The nanobody covered the face of thioredoxin around its active-site loop, where an exposed tryptophan lies beside a stretch of accessible backbone, with prolines and charged side chains around the rim.

Target: MSDKIIHLTDDSFDTDVLKADGAILVDFWAEWCGPCKMIAPILDEIADEYQGKLTVAKLNIDQNPGTAPKYGIRGIPTLLLFKTVKWRQPKWVHCLKVS

Starting nanobody: EVQLVESGGGLVQPGGSLTLSCAASGFTVSNYRNAWYRQAPGKKRELVAGIEADGRLTYMDSVKGRFTISRDNAKNSVYLQMNSLRAEDTAVYYCATALRDGDYHEFVWGQGTLVTVSS

Folding the sequences together gives this model.
Amino acid sequence: MSDKIIHLTDDSFDTDVLKADGAILVDFWAEWCGPCKMIAPILDEIADEYQGKLTVAKLNIDQNPGTAPKYGIRGIPTLLLFKTVKWRQPKWVHCLKVS
Amino acid sequence: EVQLVESGGGLVQPGGSLTLSCAASGFTVSNYRNAWYRQAPGKKRELVAGIEADGRLTYMDSVKGRFTISRDNAKNSVYLQMNSLRAEDTAVYYCATALRDGDYHEFVWGQGTLVTVSS
């Protein structure tokens, strides 16, 4: 439903999430993951409702398996919240796991 | 305790073949998605091949027609048959299974087996 969701790659993650302004909610998912598909419509609603306040992004871990290990992700679905702080850009300081 | 153990890696010349094996314990491989990943030195890990619980297969484009993923349920094992090997296939190969725990899939990883393709 929502055209507002950013579809990430391993290569775009730094630019689109880590260097982005504001809060970014990242959904780590795969096509074979039933629970991931159950969350998808909820993420569409959040992306529409919070446009301009929260960016929703998705990273397919089968097509982009390089990023999840960097954040200690051991399974899916996993939702991480990134909020960039100008101070030292400590990427994971404001990274919260959301289930 | 759940475990995956890879074997079958080694040194092979270009154009050669290898069969990688992944023995599972603590769970039944056919109930879950199994996959092979690889990671070359200095490179990001990448999905090579996957087999779903229902048997559906996926392959990365560069290995299609050369690699075959399979399962042997009697031996509770997953295999990767690698033919027509190229230098760019040099990597550590990892077996992974996506176990299901309610509304969450947890990955089990093997230790990896090194494949070196060199003339």
């Amino acid at each position: 439903m929502s055209d507002k969701i950013i579809h990430l790659t391993d290569d775009s993650f730094d630019t689109d999430v880590l260097k982005a302004d504001g809060a970014i909610l990242v959904d780590f998912w795969a096509e074979w993951c039933g629970p991931c598909k159950m969350i998808a419509p909820i993420l569409d609603e959040i992306a529409d409702e919070y446009q301009g306040k929260l960016t929703v992004a998705k990273l397919n871990i089968d097509q982009n398996p390089g990023t999840a290990p960097k954040y200690g992700i051991r399974g899916i679905p996993t939702l991480l919240l990134f909020k960039t702080v100008k101070w030292r850009q400590p990427k994971w300081v404001h990274c919260l796991k959301v289930s | 305790e759940v475990q995956l153990v890879e074997s079958g890696g080694g040194l092979v010349q270009p154009g050669g073949s290898l069969t990688l094996s992944c023995a599972a314990s603590g769970f039944t491989v056919s109930n879950y998605r199994n996959a092979w990943y690889r990671q070359a030195p200095g490179k990001k890990r990448e999905l090579v091949a996957g087999i779903e619980a229902d048997g559906r297969l996926t392959y990365m484009d560069s290995v299609k027609g050369r690699f075959t993923i399979s399962r042997d349920n009697a031996k509770n094992s997953v295999y990767l048959q690698m033919n027509s090997l190229r230098a760019e296939d040099t990597a550590v190969y990892y077996c992974a299974t996506a176990l299901r725990d309610g509304d969450y899939h947890e990955f089990v990883w093997g230790q990896g087996t090194l494949v070196t393709v060199s003339s």

All structures and outcomes here were computed, and none was confirmed by experiment. Numbering runs sequentially along each chain rather than by an antibody scheme.

At the outset, the binder's CDR3 lay along target residues R74 to I76, while all three CDRs gathered around target W32. The framework reached target D10, D11, D62 and P65. Each step was compared with the parent sequence, meaning the best design up to that point.

The first step was A98->Y + H105->S, in CDR3. Both original residues rested on target W32, and H105 also met target C33 and paired its backbone with target I76. Our calculations indicated that the mutations strongly disfavored complex formation. No reliable binding geometry emerged, so crowding at 98 and loss of the ring at 105 remained only possible causes.

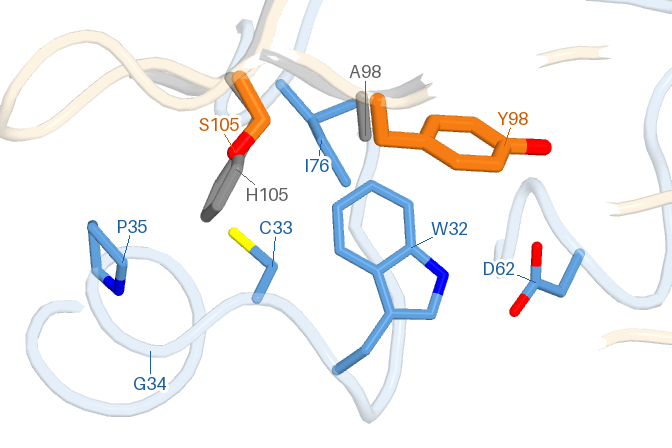
A98->Y + H105->S near target W32, C33 and I76, with old side chains gray, new ones orange and target residues blue. Throughout, dashed lines are the polar contacts of just the one model drawn; the text counts only contacts that most of the models share.

R33->V + A98->Q changed two neighbors of target W32, of which R33, in CDR1, also formed a salt bridge with target D62. Were this pair adopted, the target was predicted to be held far more weakly. The binder could not be placed with confidence. Valine cannot form that bridge, and glutamine may have been too large for the alanine's space.

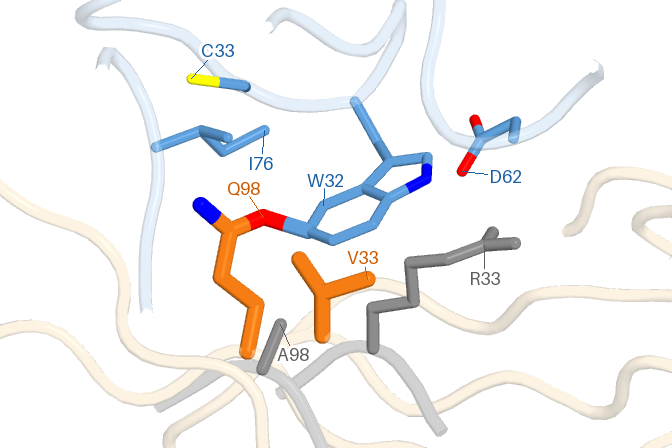
R33->V + A98->Q beside target W32 and D62.

R33->D + R100->W replaced the same bridging arginine, along with a CDR3 arginine lying against target P35. With these mutations, the nanobody was expected to bind much less tightly. Its position was again uncertain, though an aspartate facing target D62 would plausibly turn attraction into repulsion.

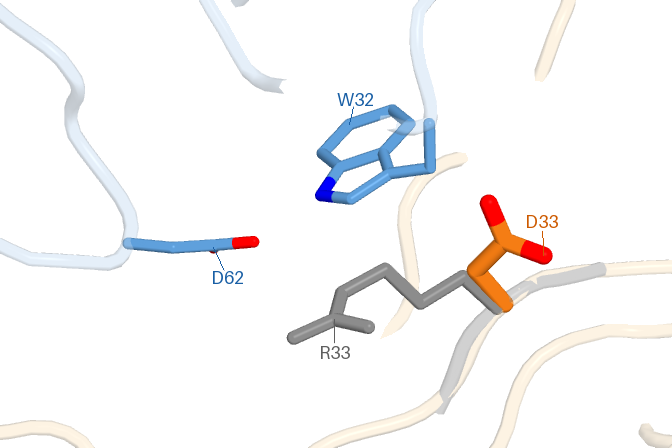
R33->D, superimposed on the parent's pose, with target W32 and D62.

D103->G + H105->Y altered a CDR3 aspartate touching target P35 and the histidine on target W32 and C33. In this variant, predicted recognition of the target improved, and it became the parent sequence. Y105 kept the histidine's contacts, including the backbone bond, and reached target P35, while G103 only grazed target P35 and P77. The larger ring probably covered the active-site loop better, although glycine may have contributed.

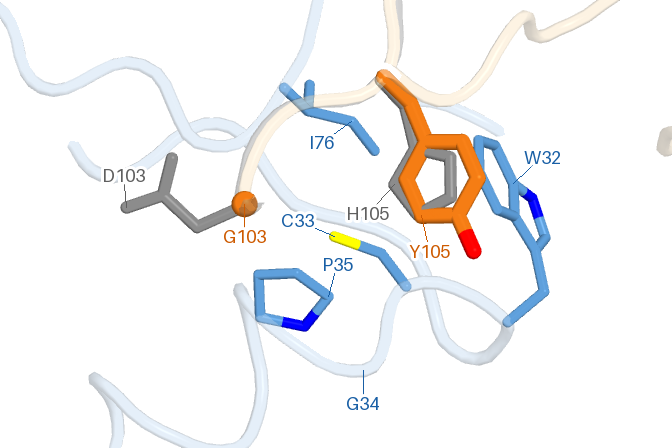
D103->G + H105->Y against target W32, C33, P35 and I76.

A53->H + D54->G changed two CDR2 residues that had no lasting contact with the target. The modelled interaction gained strength, and both mutations were carried forward. H53 now leaned on target W32 as binder E52 gave up its packing there, and G54 stayed clear. Contact between the two rings could explain the gain.

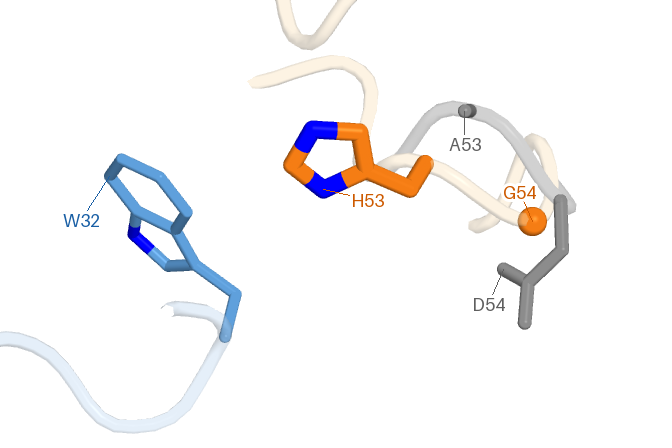
A53->H + D54->G beside target W32.

R56->S + L57->I lay further along CDR2, where neither residue engaged the target. The calculations indicated that this pair disfavored complex formation. The replacements stayed off the target too, and binder Y105 regained a contact with target P35 that had lapsed in the parent sequence. The contacts did not explain the loss.

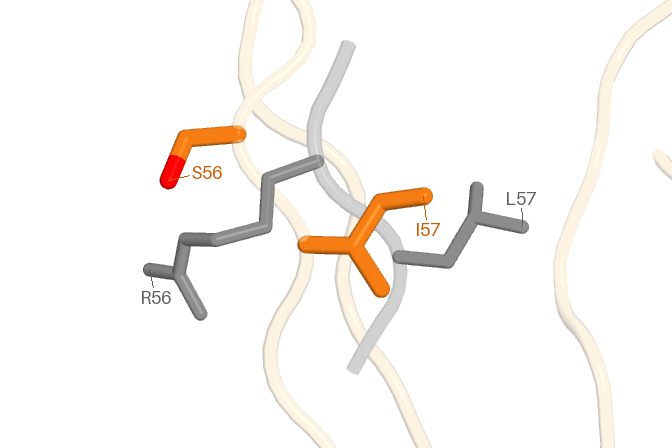
R56->S + L57->I, with no target residue near enough to draw.

H53->P + Y105->F changed two rings on target W32, the second also touching target C33. With this pair adopted, the predicted hold on the target was weaker. F105 preserved the tyrosine's contacts and added target P35, whereas P53 made no stable contact. Suspicion therefore fell on proline, which also constrains the backbone, though the missing hydroxyl could have mattered.

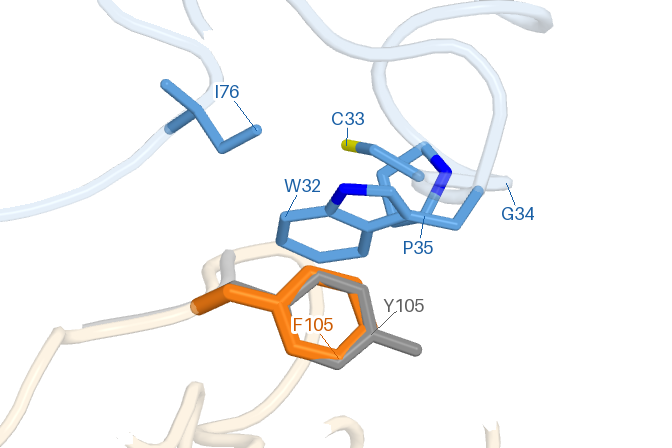
Y105->F against target W32, C33 and P35.

Y32->Q + E52->D replaced a CDR1 tyrosine outside the interface and a CDR2 glutamate that now only brushed target W32. The nanobody was expected to bind more tightly, and this became the parent sequence. Q32 remained out of contact and D52 just skimmed the tryptophan, so the interface offered no evident reason.

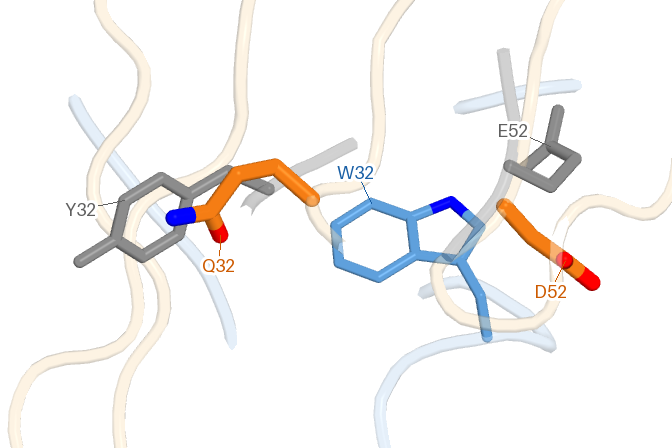
Binder Y32->Q + E52->D, shown with target W32.

H53->Y + A98->R enlarged two side chains that bordered target W32. Computed recognition was far poorer than in the parent sequence, and no dependable complex was obtained. Arginine, like tyrosine and glutamine before it, may simply not have fitted at 98.

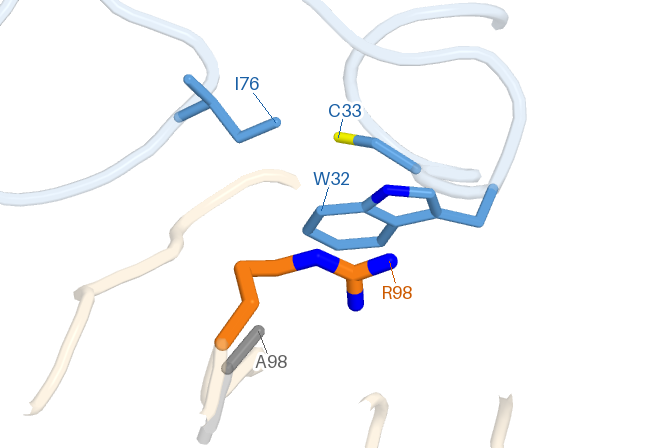
A98->R, superimposed on the parent's pose, with target W32, C33 and I76.

H53->F + F107->Y changed the histidine on target W32 and a CDR3 phenylalanine nestled among target W32, I61, G75 and I76. The modelled interaction lost much of its strength. Both new rings met the tryptophan, and Y107 retained a backbone bond to target R74, but its other packing disappeared. The added hydroxyl was probably poorly accommodated in that largely nonpolar patch.

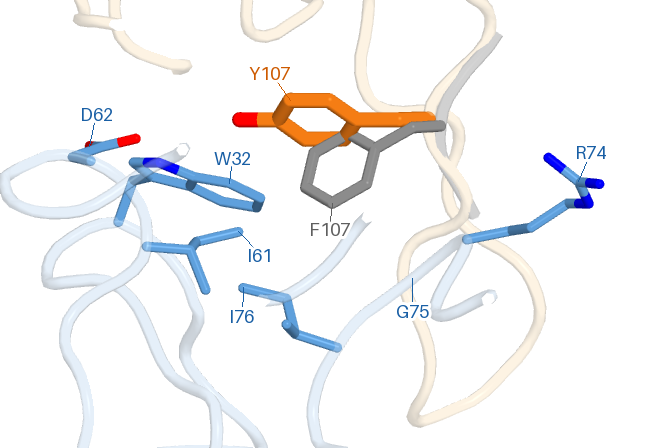
F107->Y among target W32, I61, G75 and I76.

G103->K + Y104->W replaced the glycine near target P35 and a CDR3 tyrosine that lay over target G75 and I76, hydrogen bonding to the former's backbone. By our calculations, the pair disfavored complex formation. K103 met target P35, and W104 spread across target R74 to P77, bonding to that proline's backbone instead. Broader coverage perhaps could not compensate for the original hydrogen bond.

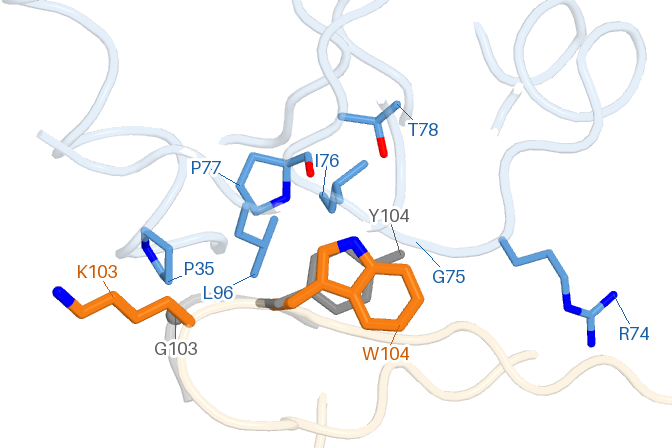
G103->K + Y104->W near target P35 and R74 to T78.

R33->Y + R100->L exchanged the arginine on target W32 and D62 and the one on target P35. If these were adopted, the target was expected to be held more weakly. Y33 kept the tryptophan contact without the salt bridge, L100 hardly reached the proline, and binder F107 slipped off target G75 and I76. Either arginine may have helped to seat CDR3.

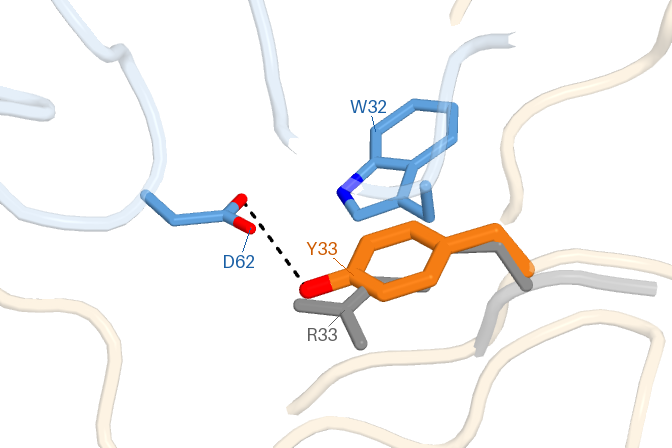
R33->Y beside target W32 and D62.

G54->D + G103->D restored two starting aspartates, replacing one glycine clear of the target and another grazing target P35 and P77. The nanobody was predicted to bind about as tightly, and the parent sequence was retained. D103 settled against target P35, D54 stayed clear, and binder H53 lost its packing on target W32. This suggested that the glycines had added little to the earlier gains, and that the histidine's contact was not indispensable.

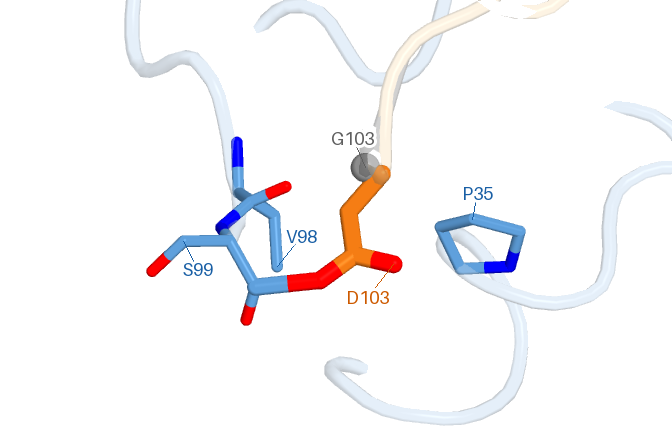
G103->D near target P35, V98 and S99.

Y105->W + F107->S changed the two CDR3 rings on target W32, at residues whose backbones bonded to target I76 and R74 respectively. Predicted recognition was far poorer, with no trustworthy placement of the binder. Serine presumably left the nonpolar patch uncovered, and the effect of W105 could not be separated from that.

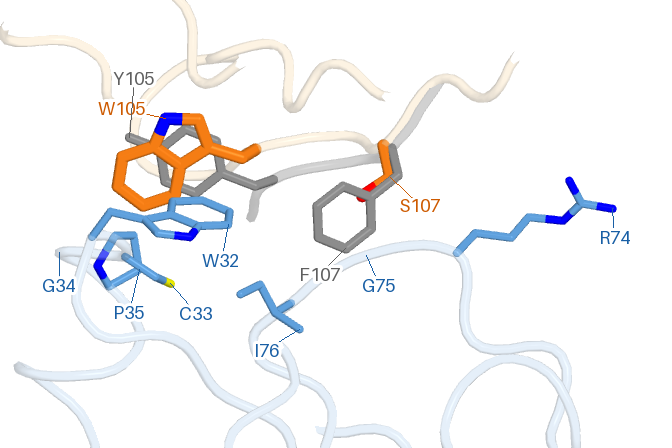
Y105->W + F107->S, superimposed on the parent's pose, with target W32, P35 and R74 to I76.

R33->E + Y104->L altered the residues bonded to target D62 and to the backbone of target G75. The computed interaction lost a great deal of strength, and its geometry was unresolved. Glutamate would probably repel the target aspartate, while leucine has no side-chain group for hydrogen bonding.

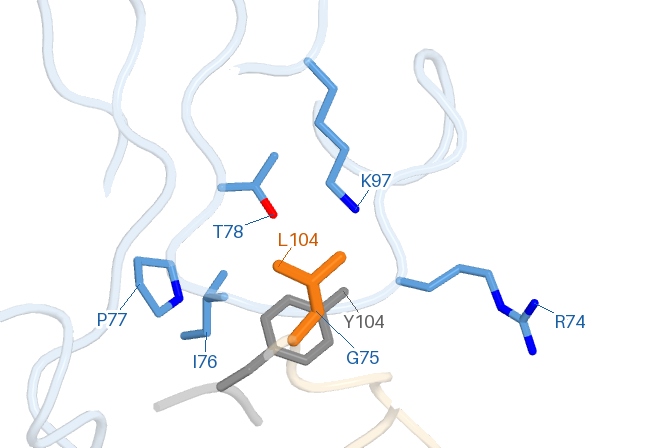
Y104->L near target G75, I76 and P77.

H53->Y + Y104->T replaced the histidine on target W32 and the tyrosine over target G75 and I76. Our calculations indicated that this strongly disfavored complex formation. Y53 still met the tryptophan, but T104 touched only target P77, and binder R100 left target P35. Threonine was likely too short to stand in for tyrosine, although a cost from Y53 could not be excluded.

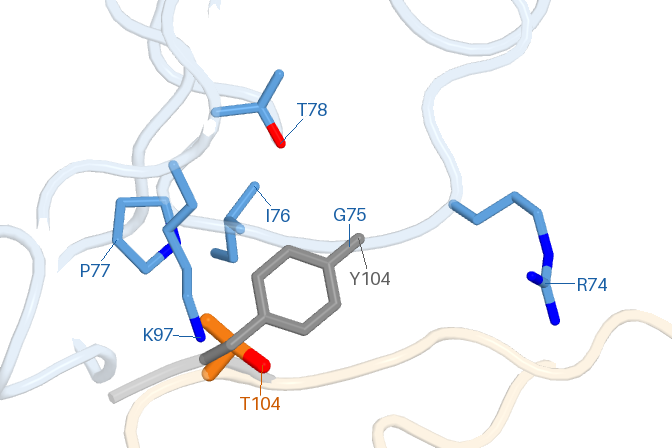
Y104->T near target G75, I76 and P77.

R100->M + F107->S changed the arginine on target P35 and the phenylalanine among target W32, I61, G75 and I76. With both adopted, the predicted hold on the target was far weaker. M100 maintained the proline contact, whereas S107 kept only its backbone bond to target R74, making the missing ring the likelier cause.

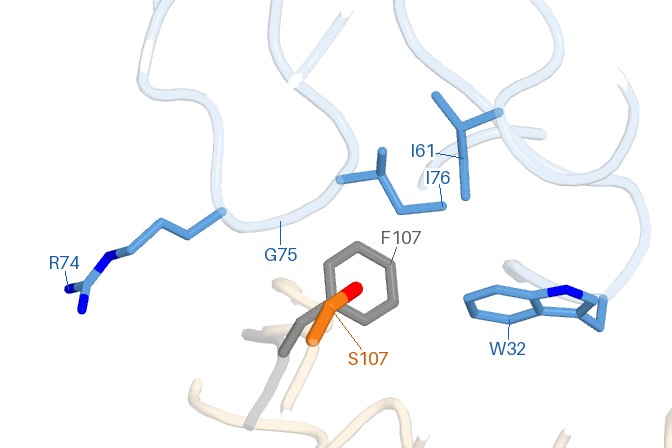
F107->S among target W32, I61, R74 and I76.

H53->S + Y105->D replaced two rings on target W32, the tyrosine also touching target C33. The nanobody was expected to bind less tightly. S53 fell out of contact, while D105 met target W32 and P35 and kept its backbone bond, but lost target C33. Binder Y37 and R45 also left target P65. Small polar side chains probably covered the active-site loop less well.

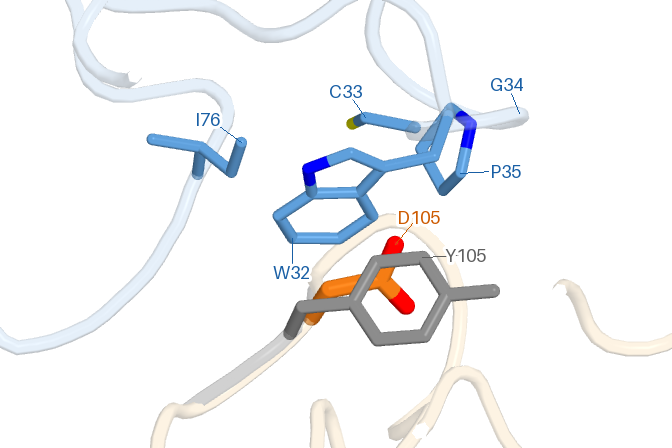
Y105->D against target W32, C33, P35 and I76.

The best design overall carried Y32->Q + E52->D + A53->H + D54->G + D103->G + H105->Y. It was predicted to bind far better than the starting nanobody, through a confidently modelled interface.

Final nanobody: EVQLVESGGGLVQPGGSLTLSCAASGFTVSNQRNAWYRQAPGKKRELVAGIDHGGRLTYMDSVKGRFTISRDNAKNSVYLQMNSLRAEDTAVYYCATALRDGGYYEFVWGQGTLVTVSS

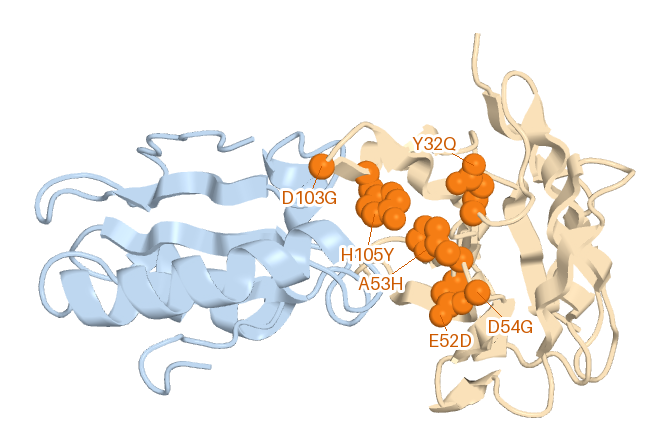
The final complex, with the target pale blue, the binder pale orange and side chains that differ from the start as orange spheres.

The predictions favored a binder that surrounded target W32 and paired its CDR3 backbone with target R74 and I76. Three aromatic residues carried that arrangement: phenylalanine at 107 in the nonpolar patch, tyrosine at 104 bonding to target G75, and tyrosine at 105 over the active-site loop. Around them, the preferred binder had a small alanine at 98, histidine at 53, arginine at 33 bridging to target D62, and arginine at 100 on target P35. Its framework supplied packing on target P65 and a salt bridge from K44 to target D11.

Because mutations came in pairs, these individual preferences remained inferences. With that caution, the predictions argued against bulk at binder position 98, an acidic or neutral replacement at 33, shorter side chains at 104, and either removing the ring at 107 or adding a hydroxyl to it.